The surface this binder covers is a patch on a DUF892 family protein from Bacteria, built from two helical stretches and the loops beside them. It is mostly nonpolar, with leucine, valine, isoleucine and alanine side chains, but glutamines and one arginine interrupt it. The binder is a 65-residue miniprotein. Everything here is computed, structures and outcomes alike: each verdict comes from an interface score on a predicted structure, and no assay stands behind it.

Target sequence: MNPTKRYLQTLLTYYEEEVSGETYFLGLAEHFVEHKKLMLLAKVERYAAQSVLPLLEKYALSPRDESILKAEGEEAIQQHQNMGWLQFMAHIVQRYPDYLDEFLALQAMAPKEDHLALKILTEHEVAAIDFARREIAGDPDSLDSLNQYLQR

Starting binder sequence: SFEDLSVDDRIALVTAIGDGDFDPFLERTGMTPEETERLLEENPEVVEGGHFTLRELKERLRESR

Predicted starting complex, target first:
């Protein structure tokens, strides 16, 4: 079954956003005491992007140049670089469920054979949201959400 | 104190601090503006780095009466 044009364009767009997201979190790490936690979030973004690379190859999808995607991630840093840590964690908890819904919608329009890779993409948002909730809760094991995702 | 709040109430508080609007937090939790003011004074890390200073937040809480 041929995938729809909408599915393919959405898949490509979301891959590009994950590549930008790695740069965004690496850049934020320069503005927070919690830099190691942000570096781990950047690794999560990278892992999620890599999970769908076989799909980009399968469908001959060509992302925009990496330098452009990095520049977009760098531009986004300024939006949040001056937040307090708990304010940034609350931002994740409140806004990232919308991204989770988008990844679930991508899965729903996808051919069945693509679901394994797309679940890995979707699960990185679940891990990020759980991490942020644990940070707000004061949970000393908050990084388990991210480390368990990376160990899959 | 902040540690006595549920995670959802903590999120509501931090959101109120960012927006400068405590009405949703006060309605959700039943806390008074005075109790909330004390909570902010005792937990400066919750205000740190935000758009509004503690003084500005106190003024907004007093307007919620």
């Amino acid at each position: 079954m041929n995938p729809t044009k909408r599915y393919l364009q959405t898949l490509l767009t979301y891959y590009e956003e994950e590549v930008s997201g790695e740069t965004y979190f690496l850049g934020l790490a320069e503005h927070f005491v919690e830099h190691k936690k942000l570096m781990l979030l950047a690794k999560v973004e990278r892992y999620a992007a890599q999970s769908v690379l076989p799909l980009l190859e399968k469908y001959a999808l060509s992302p925009r140049d990496e330098s452009i995607l990095k520049a977009e991630g760098e531009e986004a840093i300024q939006q949040h670089q001056n937040m307090g840590w708990l304010q940034f964690m609350a931002h994740i908890v409140q806004r990232y469920p919308d991204y989770l819904d988008e990844f679930l919608a991508l899965q729903a329009m996808a051919p069945k054979e693509d679901h394994l890779a797309l679940k890995i993409l979707t699960e990185h948002e679940v891990a990020a949201i759980d991490f942020a909730r644990r940070e707000i809760a004061g949970d000393p094991d908050s990084l388990d959400s991210l480390n368990q995702y990376l160990q899959r | 104190s902040f540690e006595d709040l549920s995670v959802d109430d903590r999120i509501a508080l931090v959101t109120a601090i960012g927006d400068g609007d405590f009405d949703p937090f006060l309605e959700r939790t039943g806390m008074t503006p005075e109790e909330t003011e004390r909570l902010l004074e005792e937990n400066p890390e919750v205000v740190e780095g935000g758009h509004f200073t503690l003084r500005e937040l106190k003024e907004r809480l007093r307007e919620s009466r």

Binder residues run from 1 to 65; every target residue named below has a number above 80. In the starting design, most of the contact comes from the binder's helix 1. Val7 packs against Ala137, Ile11 against Val93, Gln94 and Ile136, and Val14 against Leu86, Gln87 and Ala90. Thr15 hydrogen-bonds to Gln94 and packs on it. Asp8 forms a salt bridge with Arg133, and the Arg10 side chain hydrogen-bonds to the backbone of Ile136 and Ala137 while packing on both. Ahead of the helix, Phe2 lies on Leu86. This is the first reference.

The first design combines p.Ile11Asp, in helix 1, with p.Gly50Tyr, in a loop. It scores far below the reference, which stays. Ile11 sits among Val93, Gln94 and Ile136, while Gly50 only grazes Gly84 and Gln87. With both mutations the model no longer settles on a placement. A likely reason is that Asp11 brings a charge to a largely nonpolar contact, though Tyr50 may contribute.

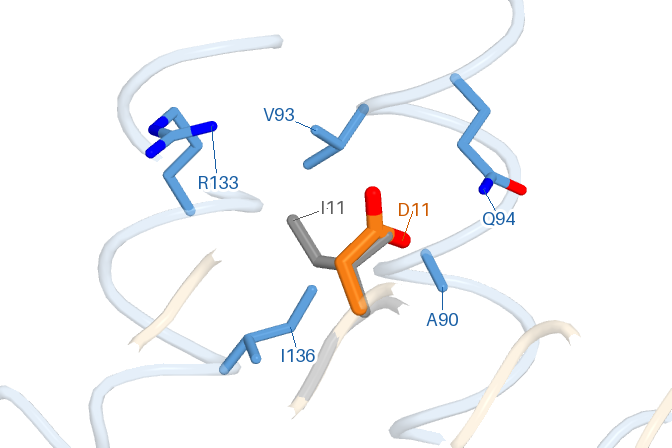
p.Ile11Asp laid onto the reference pose, near Ala90, Val93, Gln94, Arg133 and Ile136, with the old side chain gray, the new one orange and target residues blue. Each close-up shows one of several predicted models, with close polar atoms joined by dashes; only those that persist from model to model count as bonds in the text.

Next come p.Thr15Val, in helix 1, and p.Gly49Ser, in helix 4. The pair scores above the reference and replaces it. Val15 gives up the hydrogen bond to Gln94 but still packs there. Residue 49, previously a light neighbor of Gly84 and Gln87, now makes a backbone-to-backbone hydrogen bond with Gly84, and the backbone of Val14 gains one to Gln87. Phe2 loses its packing on Leu86, and Ile11 its contact with Gln94. The new backbone bonds may outweigh these losses, but the two mutations are not separated.

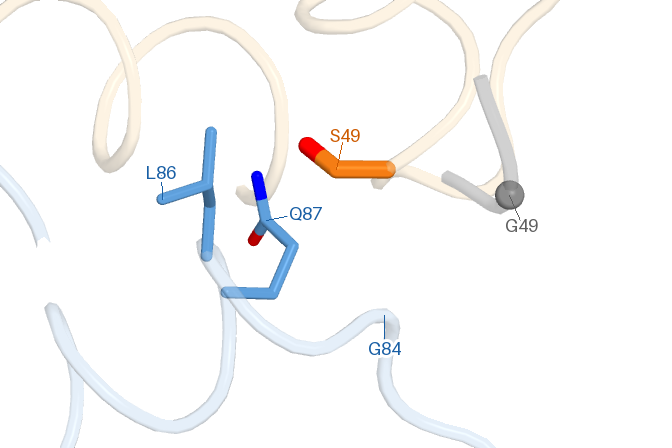
p.Gly49Ser with the old binder laid onto the new pose, near Gly84, Leu86 and Gln87.

p.Val14Leu, in helix 1, is then paired with p.Val46Ala, in helix 4. The result scores level with the reference, so nothing carries forward. Leu14 keeps Leu86 and Ala90, trades packing on Gln87 for Ile136, and retains its backbone hydrogen bond to Gln87. Val46 touches Leu86 only lightly, and Ala46 has no steady contact. Perhaps the larger Leu14 simply exchanges one set of contacts for an equivalent one.

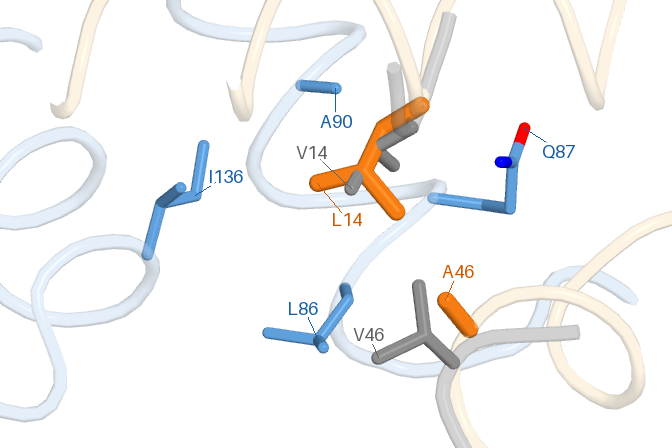
p.Val14Leu and p.Val46Ala, with Leu86, Gln87, Ala90 and Ile136.

The following design has p.Val14Leu again, now with p.Gly18Arg at helix 1 and p.Phe52Leu in a loop. This one scores above the reference and takes its place. Leu14 makes the same contacts as in the previous design. Arg18, like Gly18, only brushes Gln87, and residue 52 has no steady target contact before or after. The listed contacts therefore do not explain the gain, and no single mutation can claim it.

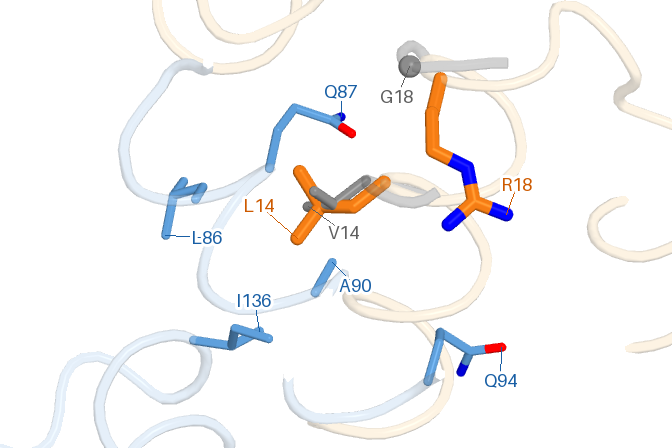
p.Val14Leu and p.Gly18Arg, with Leu86, Gln87, Ala90, Gln94 and Ile136.

p.Phe2Met, in the loop before helix 1, joins p.Leu14Ser, within the helix. The score falls far below the reference, which is kept. Phe2 at this stage touches Ile136 lightly, whereas Leu14 packs on Leu86, Ala90 and Ile136. The variant has no reliable predicted placement. Ser14 is small and polar where a nonpolar side chain sat, which plausibly hurts, but Met2 is not ruled out.

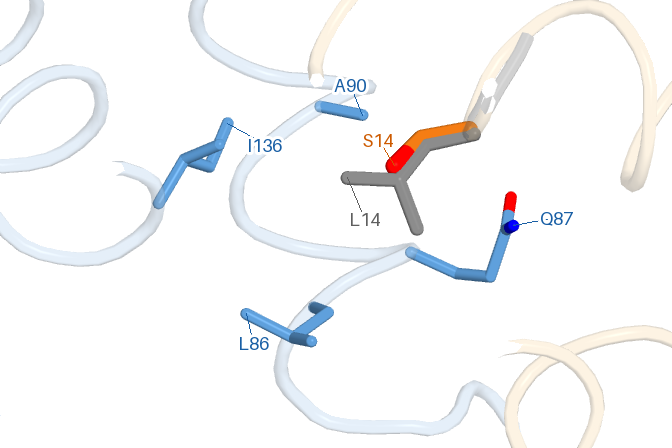
p.Leu14Ser laid onto the reference pose, near Leu86, Gln87, Ala90 and Ile136.

Two helix 1 positions change together in p.Val7Ile and p.Arg10Met. The design scores far below the reference and is dropped. Val7 packs on Arg133 and Ala137; Arg10 packs on Ile136 and Ala137 and hydrogen-bonds to their backbone. Neither residue has a dependable position in the variant. Met10 cannot replace the polar side chain's hydrogen bonds, a probable cause, although the bulkier Ile7 could also matter.

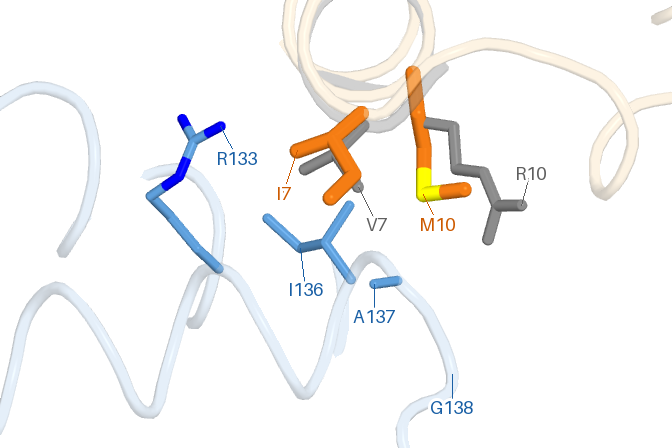
p.Val7Ile and p.Arg10Met laid onto the reference pose, near Arg133, Ile136, Ala137 and Gly138.

Three helix 1 mutations follow: p.Leu14Ser, p.Val15Thr and p.Arg18Ala. Together they score far below the reference, so it stands. They replace Leu14's packing on Leu86, Ala90 and Ile136, Val15's packing on Gln94, and Arg18's faint touch on Gln87, and the model finds no trustworthy pose. Two nonpolar side chains become polar at once, a reasonable but unseparated explanation.

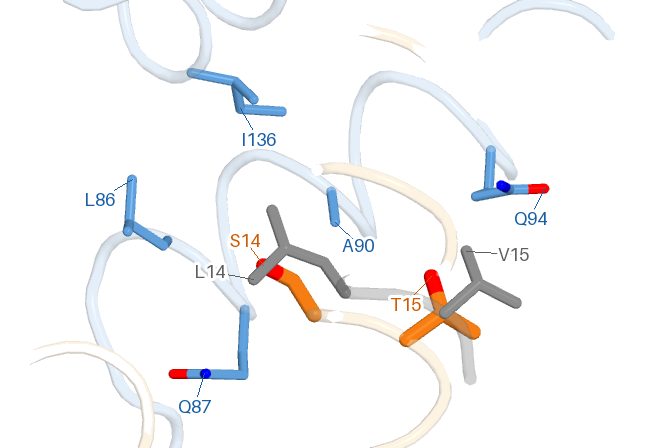
p.Leu14Ser and p.Val15Thr, with Leu86, Gln87, Ala90, Gln94 and Ile136.

p.Val7Tyr and p.Val15His put larger, ring-bearing side chains on helix 1. The outcome is far below the reference, which remains. Here the binder is placed differently: Tyr7 leaves Arg133 and Ala137, hydrogen-bonds to the backbone of Ala105 and packs on Ala108 and Met109, while His15 leaves Gln94 for Leu104. The added bulk may not fit the original arrangement, but which residue drives the shift is unknown.

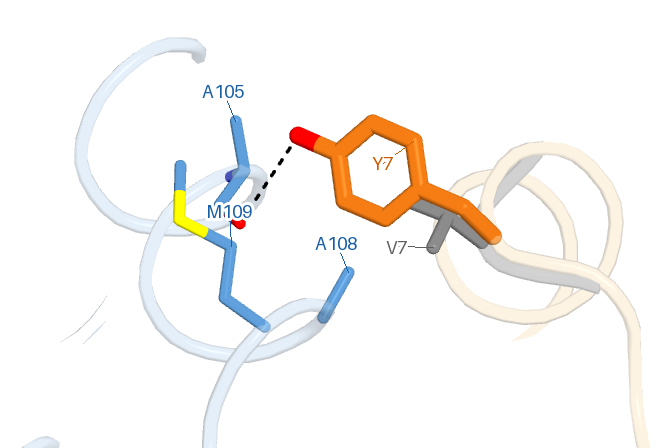
p.Val7Tyr with the old binder laid onto the new pose, near Ala105, Ala108 and Met109.

Toward the end of helix 1, p.Ile17His is tried with p.Arg18Leu. It scores far below the reference, and neither mutation is retained. Ile17 and His17 both only skim Gln87. Leu18 actually gains packing, on Met83, Gln87 and His91, but the backbone hydrogen bond from Leu14 to Gln87 disappears. That loss may count against the design; added contact evidently does not guarantee a better score.

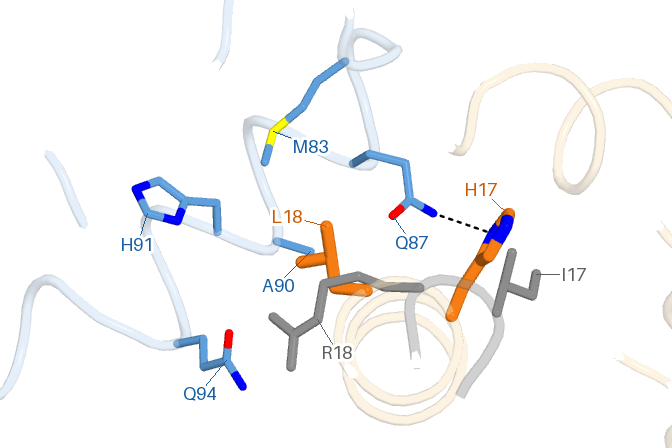
p.Ile17His and p.Arg18Leu, with Met83, Gln87, Ala90, His91 and Gln94.

p.Phe2Arg, p.Val15Tyr and p.Arg18Gln come as a set, one in the loop before helix 1 and two within it. The set scores far below the reference, and the reference holds. Beforehand, Phe2 lightly touches Ile136, Val15 packs on Gln94 and Arg18 grazes Gln87; afterwards no placement is reliable. Charge at position 2 or bulk at position 15 could be responsible, and the contacts cannot decide between them.

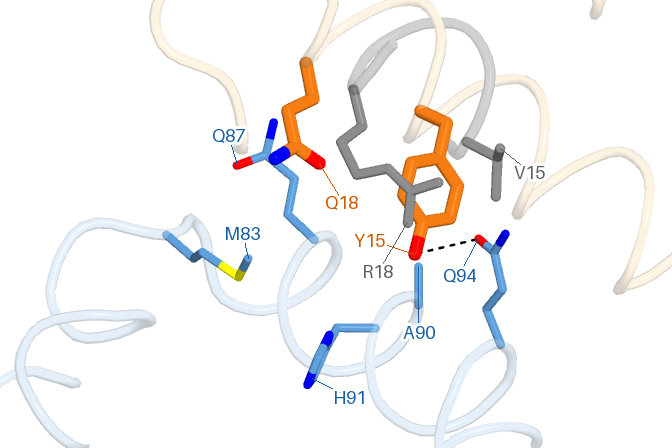
p.Val15Tyr and p.Arg18Gln, with Met83, Gln87, Ala90, His91 and Gln94.

Two helix 1 arginines become acidic in p.Arg10Glu and p.Arg18Glu. This design scores far below the reference and goes no further. Arg10 holds the backbone of Ile136 and Ala137, while Arg18 does little more than approach Gln87. The predicted pose is lost. Reversing the charge at position 10 probably disrupts the more substantial contact, though both positions change.

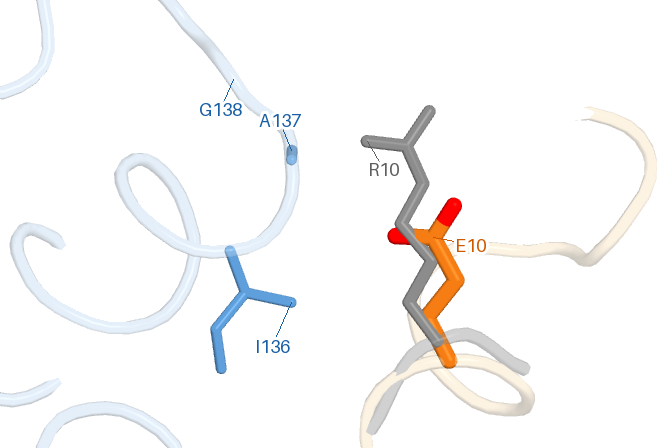
p.Arg10Glu, with Ile136, Ala137 and Gly138.

p.Ile11Leu and p.Arg18Glu, in helix 1, are combined with p.Ser49Gly in helix 4. The design scores below the reference, though not drastically, and is set aside. Leu11 keeps Val93 but exchanges Ile136 for Ala90. Glu18 still only brushes Gln87. Gly49 loses the backbone bond to Gly84, and Leu14 loses its own to Gln87, while the backbone of Val46 gains one to Gln87. The lost backbone bonds offer a tentative reason for the drop.

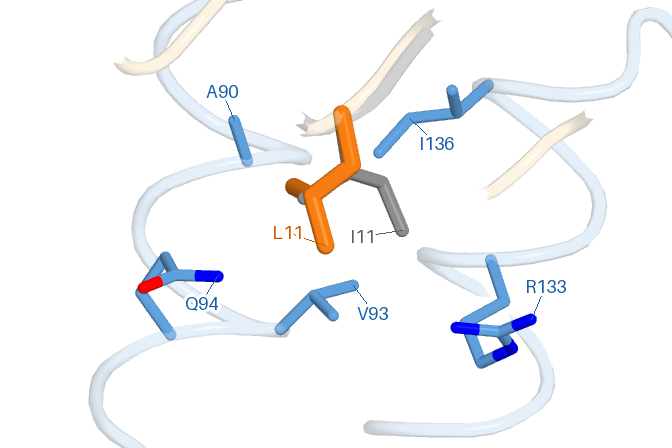
p.Ile11Leu, with Ala90, Val93, Gln94, Arg133 and Ile136.

Another helix 1 set is p.Val7Trp, p.Ile11Gln and p.Ile17His. It scores far below the reference, which is unchanged. Val7 normally packs on Arg133 and Ala137, Ile11 on Val93 and Ile136, and Ile17 barely meets Gln87. None keeps a dependable position here. A much larger residue 7 and a polar residue 11 both look unsuited to these contacts, but their effects are entangled.

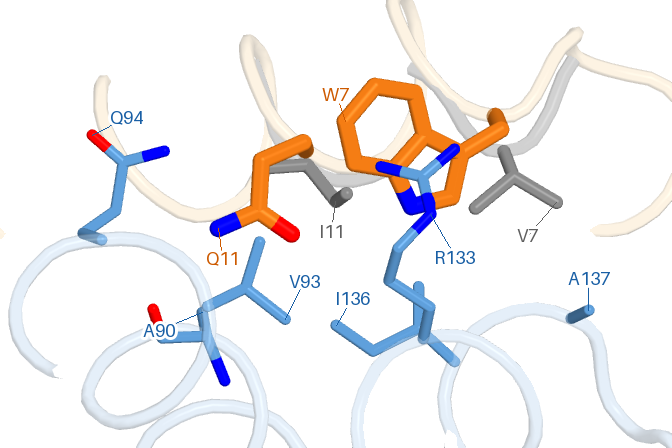
p.Val7Trp and p.Ile11Gln laid onto the reference pose, near Ala90, Val93, Gln94, Arg133, Ile136 and Ala137.

The next design pairs p.Asn43Ser, in a loop, with p.Val46Pro, in helix 4. It scores above the reference and becomes the new one. Residue 43 has no steady target contact in either form. Residue 46 goes from none to packing on Leu86, where Glu45 now packs as well, and Ser49 adds packing on Gln87. Nonpolar Pro46 suits Leu86, a plausible source of the gain, although Ser43 could act indirectly.

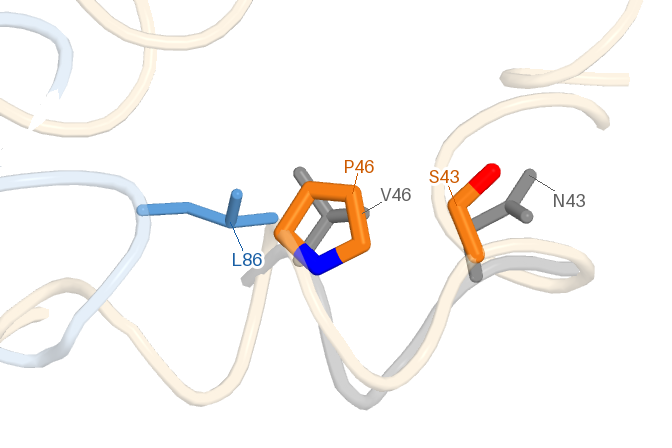
p.Val46Pro and p.Asn43Ser, with Leu86.

p.Phe2Met returns, this time with p.Arg18Gln in helix 1 and p.Thr53Ser in a loop. The score is far below the reference, so none of the three is adopted. In the current reference Phe2 packs on Leu86; Met2 has no steady contact, and Pro46 also loses Leu86. Gln18 grazes Gln87 just as Arg18 does, and residue 53 touches nothing steadily. Losing the aromatic ring at position 2 is the likeliest reason, but not an isolated one.

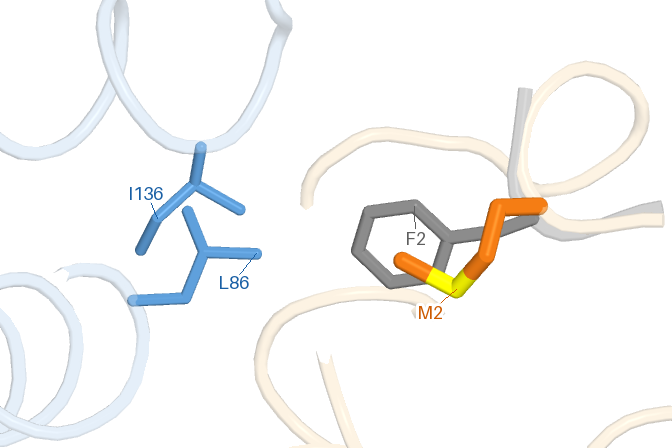
p.Phe2Met, with Leu86 and Ile136.

In helix 1, p.Arg10Gln is tested alongside p.Leu14Lys. The pair scores far below the reference and is not kept. Arg10's hydrogen bonds to the backbone of Ile136 and Ala137, and Leu14's packing on Leu86, Ala90 and Ile136, give way to an unsettled prediction. Lys14 puts charge against nonpolar side chains, a likely problem, while the uncharged Gln10 may also be a poor substitute.

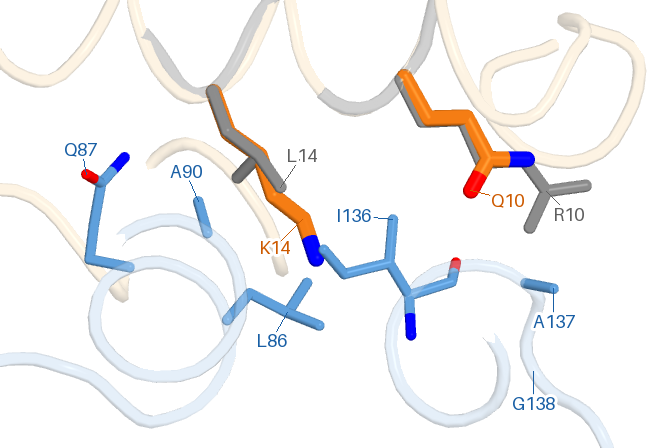
p.Leu14Lys and p.Arg10Gln laid onto the reference pose, near Leu86, Gln87, Ala90, Ile136, Ala137 and Gly138.

The last design carries p.Phe2Trp, in the loop before helix 1, with p.Ile11Tyr and p.Arg18His in the helix. It scores level with the reference, which therefore stays. Trp2 still packs on Leu86. Tyr11 keeps Val93, loses Ile136 and adds Ala90 and Gln94; His18 only skims Gln87. Val7 gains Ile136, but Val15 loses Gln94, Pro46 loses Leu86 and Ser49 loses Gln87. Gains and losses may roughly cancel.

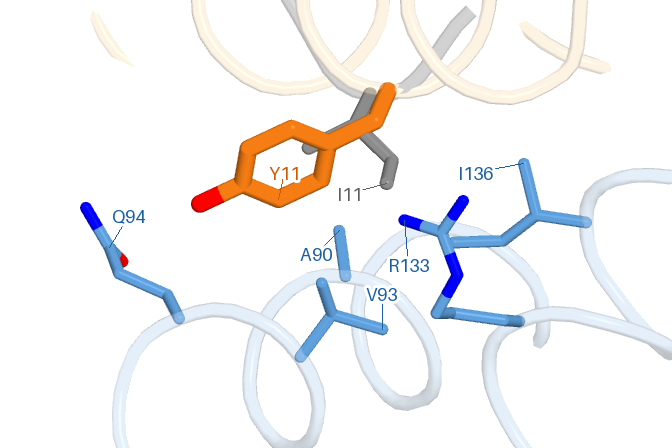
p.Ile11Tyr, with Ala90, Val93, Gln94, Arg133 and Ile136.

The best design is thus the reference set by p.Asn43Ser and p.Val46Pro, built on the earlier accepted mutations. It scores far above the starting design, and its predicted interface is confident.

Final binder sequence: SFEDLSVDDRIALLVAIRDGDFDPFLERTGMTPEETERLLEESPEPVESGHLTLRELKERLRESR

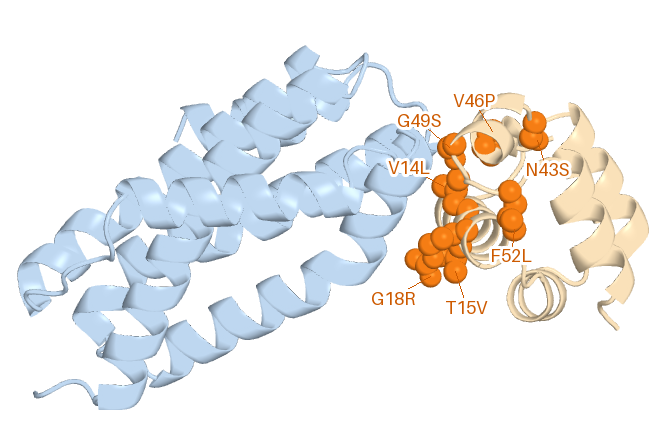
The whole final complex, with the target pale blue, the binder pale orange and the side chains that differ from the start shown as orange spheres.

What this target wants, as far as the predictions favor anything, is a largely nonpolar helix 1 with a few well-placed polar contacts. Position 14 should be nonpolar: Val and Leu both work against Leu86 and Ala90, while every design with Ser or Lys there falls far below. Position 11 also favors a nonpolar or aromatic side chain facing Val93. Ile and Tyr hold up, Leu appears in a moderately weaker design, and Asp and Gln appear in failures. Position 7 is best left as Val beside Arg133 and Ala137, since designs with Ile, Tyr or Trp all score far lower.

Arg10 deserves protection, because its side chain reaches the backbone of Ile136 and Ala137, and no design with Met, Glu or Gln there holds up. Asp8, never varied, keeps its salt bridge with Arg133. Position 2 calls for an aromatic: Phe and Trp can pack on Leu86, whereas Met and Arg accompany large drops. At position 15, compact Val against Gln94 is the favored choice; Thr serves in the starting design but not in a later combination, and His and Tyr occur only in poor ones.

In helix 4, Pro46 on Leu86 and Ser49, with its backbone bond to Gly84, both belong to the best design. Arg18 is also worth keeping, but its light contact does not show why. Most of these mutations were made in company, so each preference is a lead to test singly. The safest course is to avoid charge or small polar groups in the nonpolar contacts, avoid bulk at position 7, and not count extra contact as a gain in itself.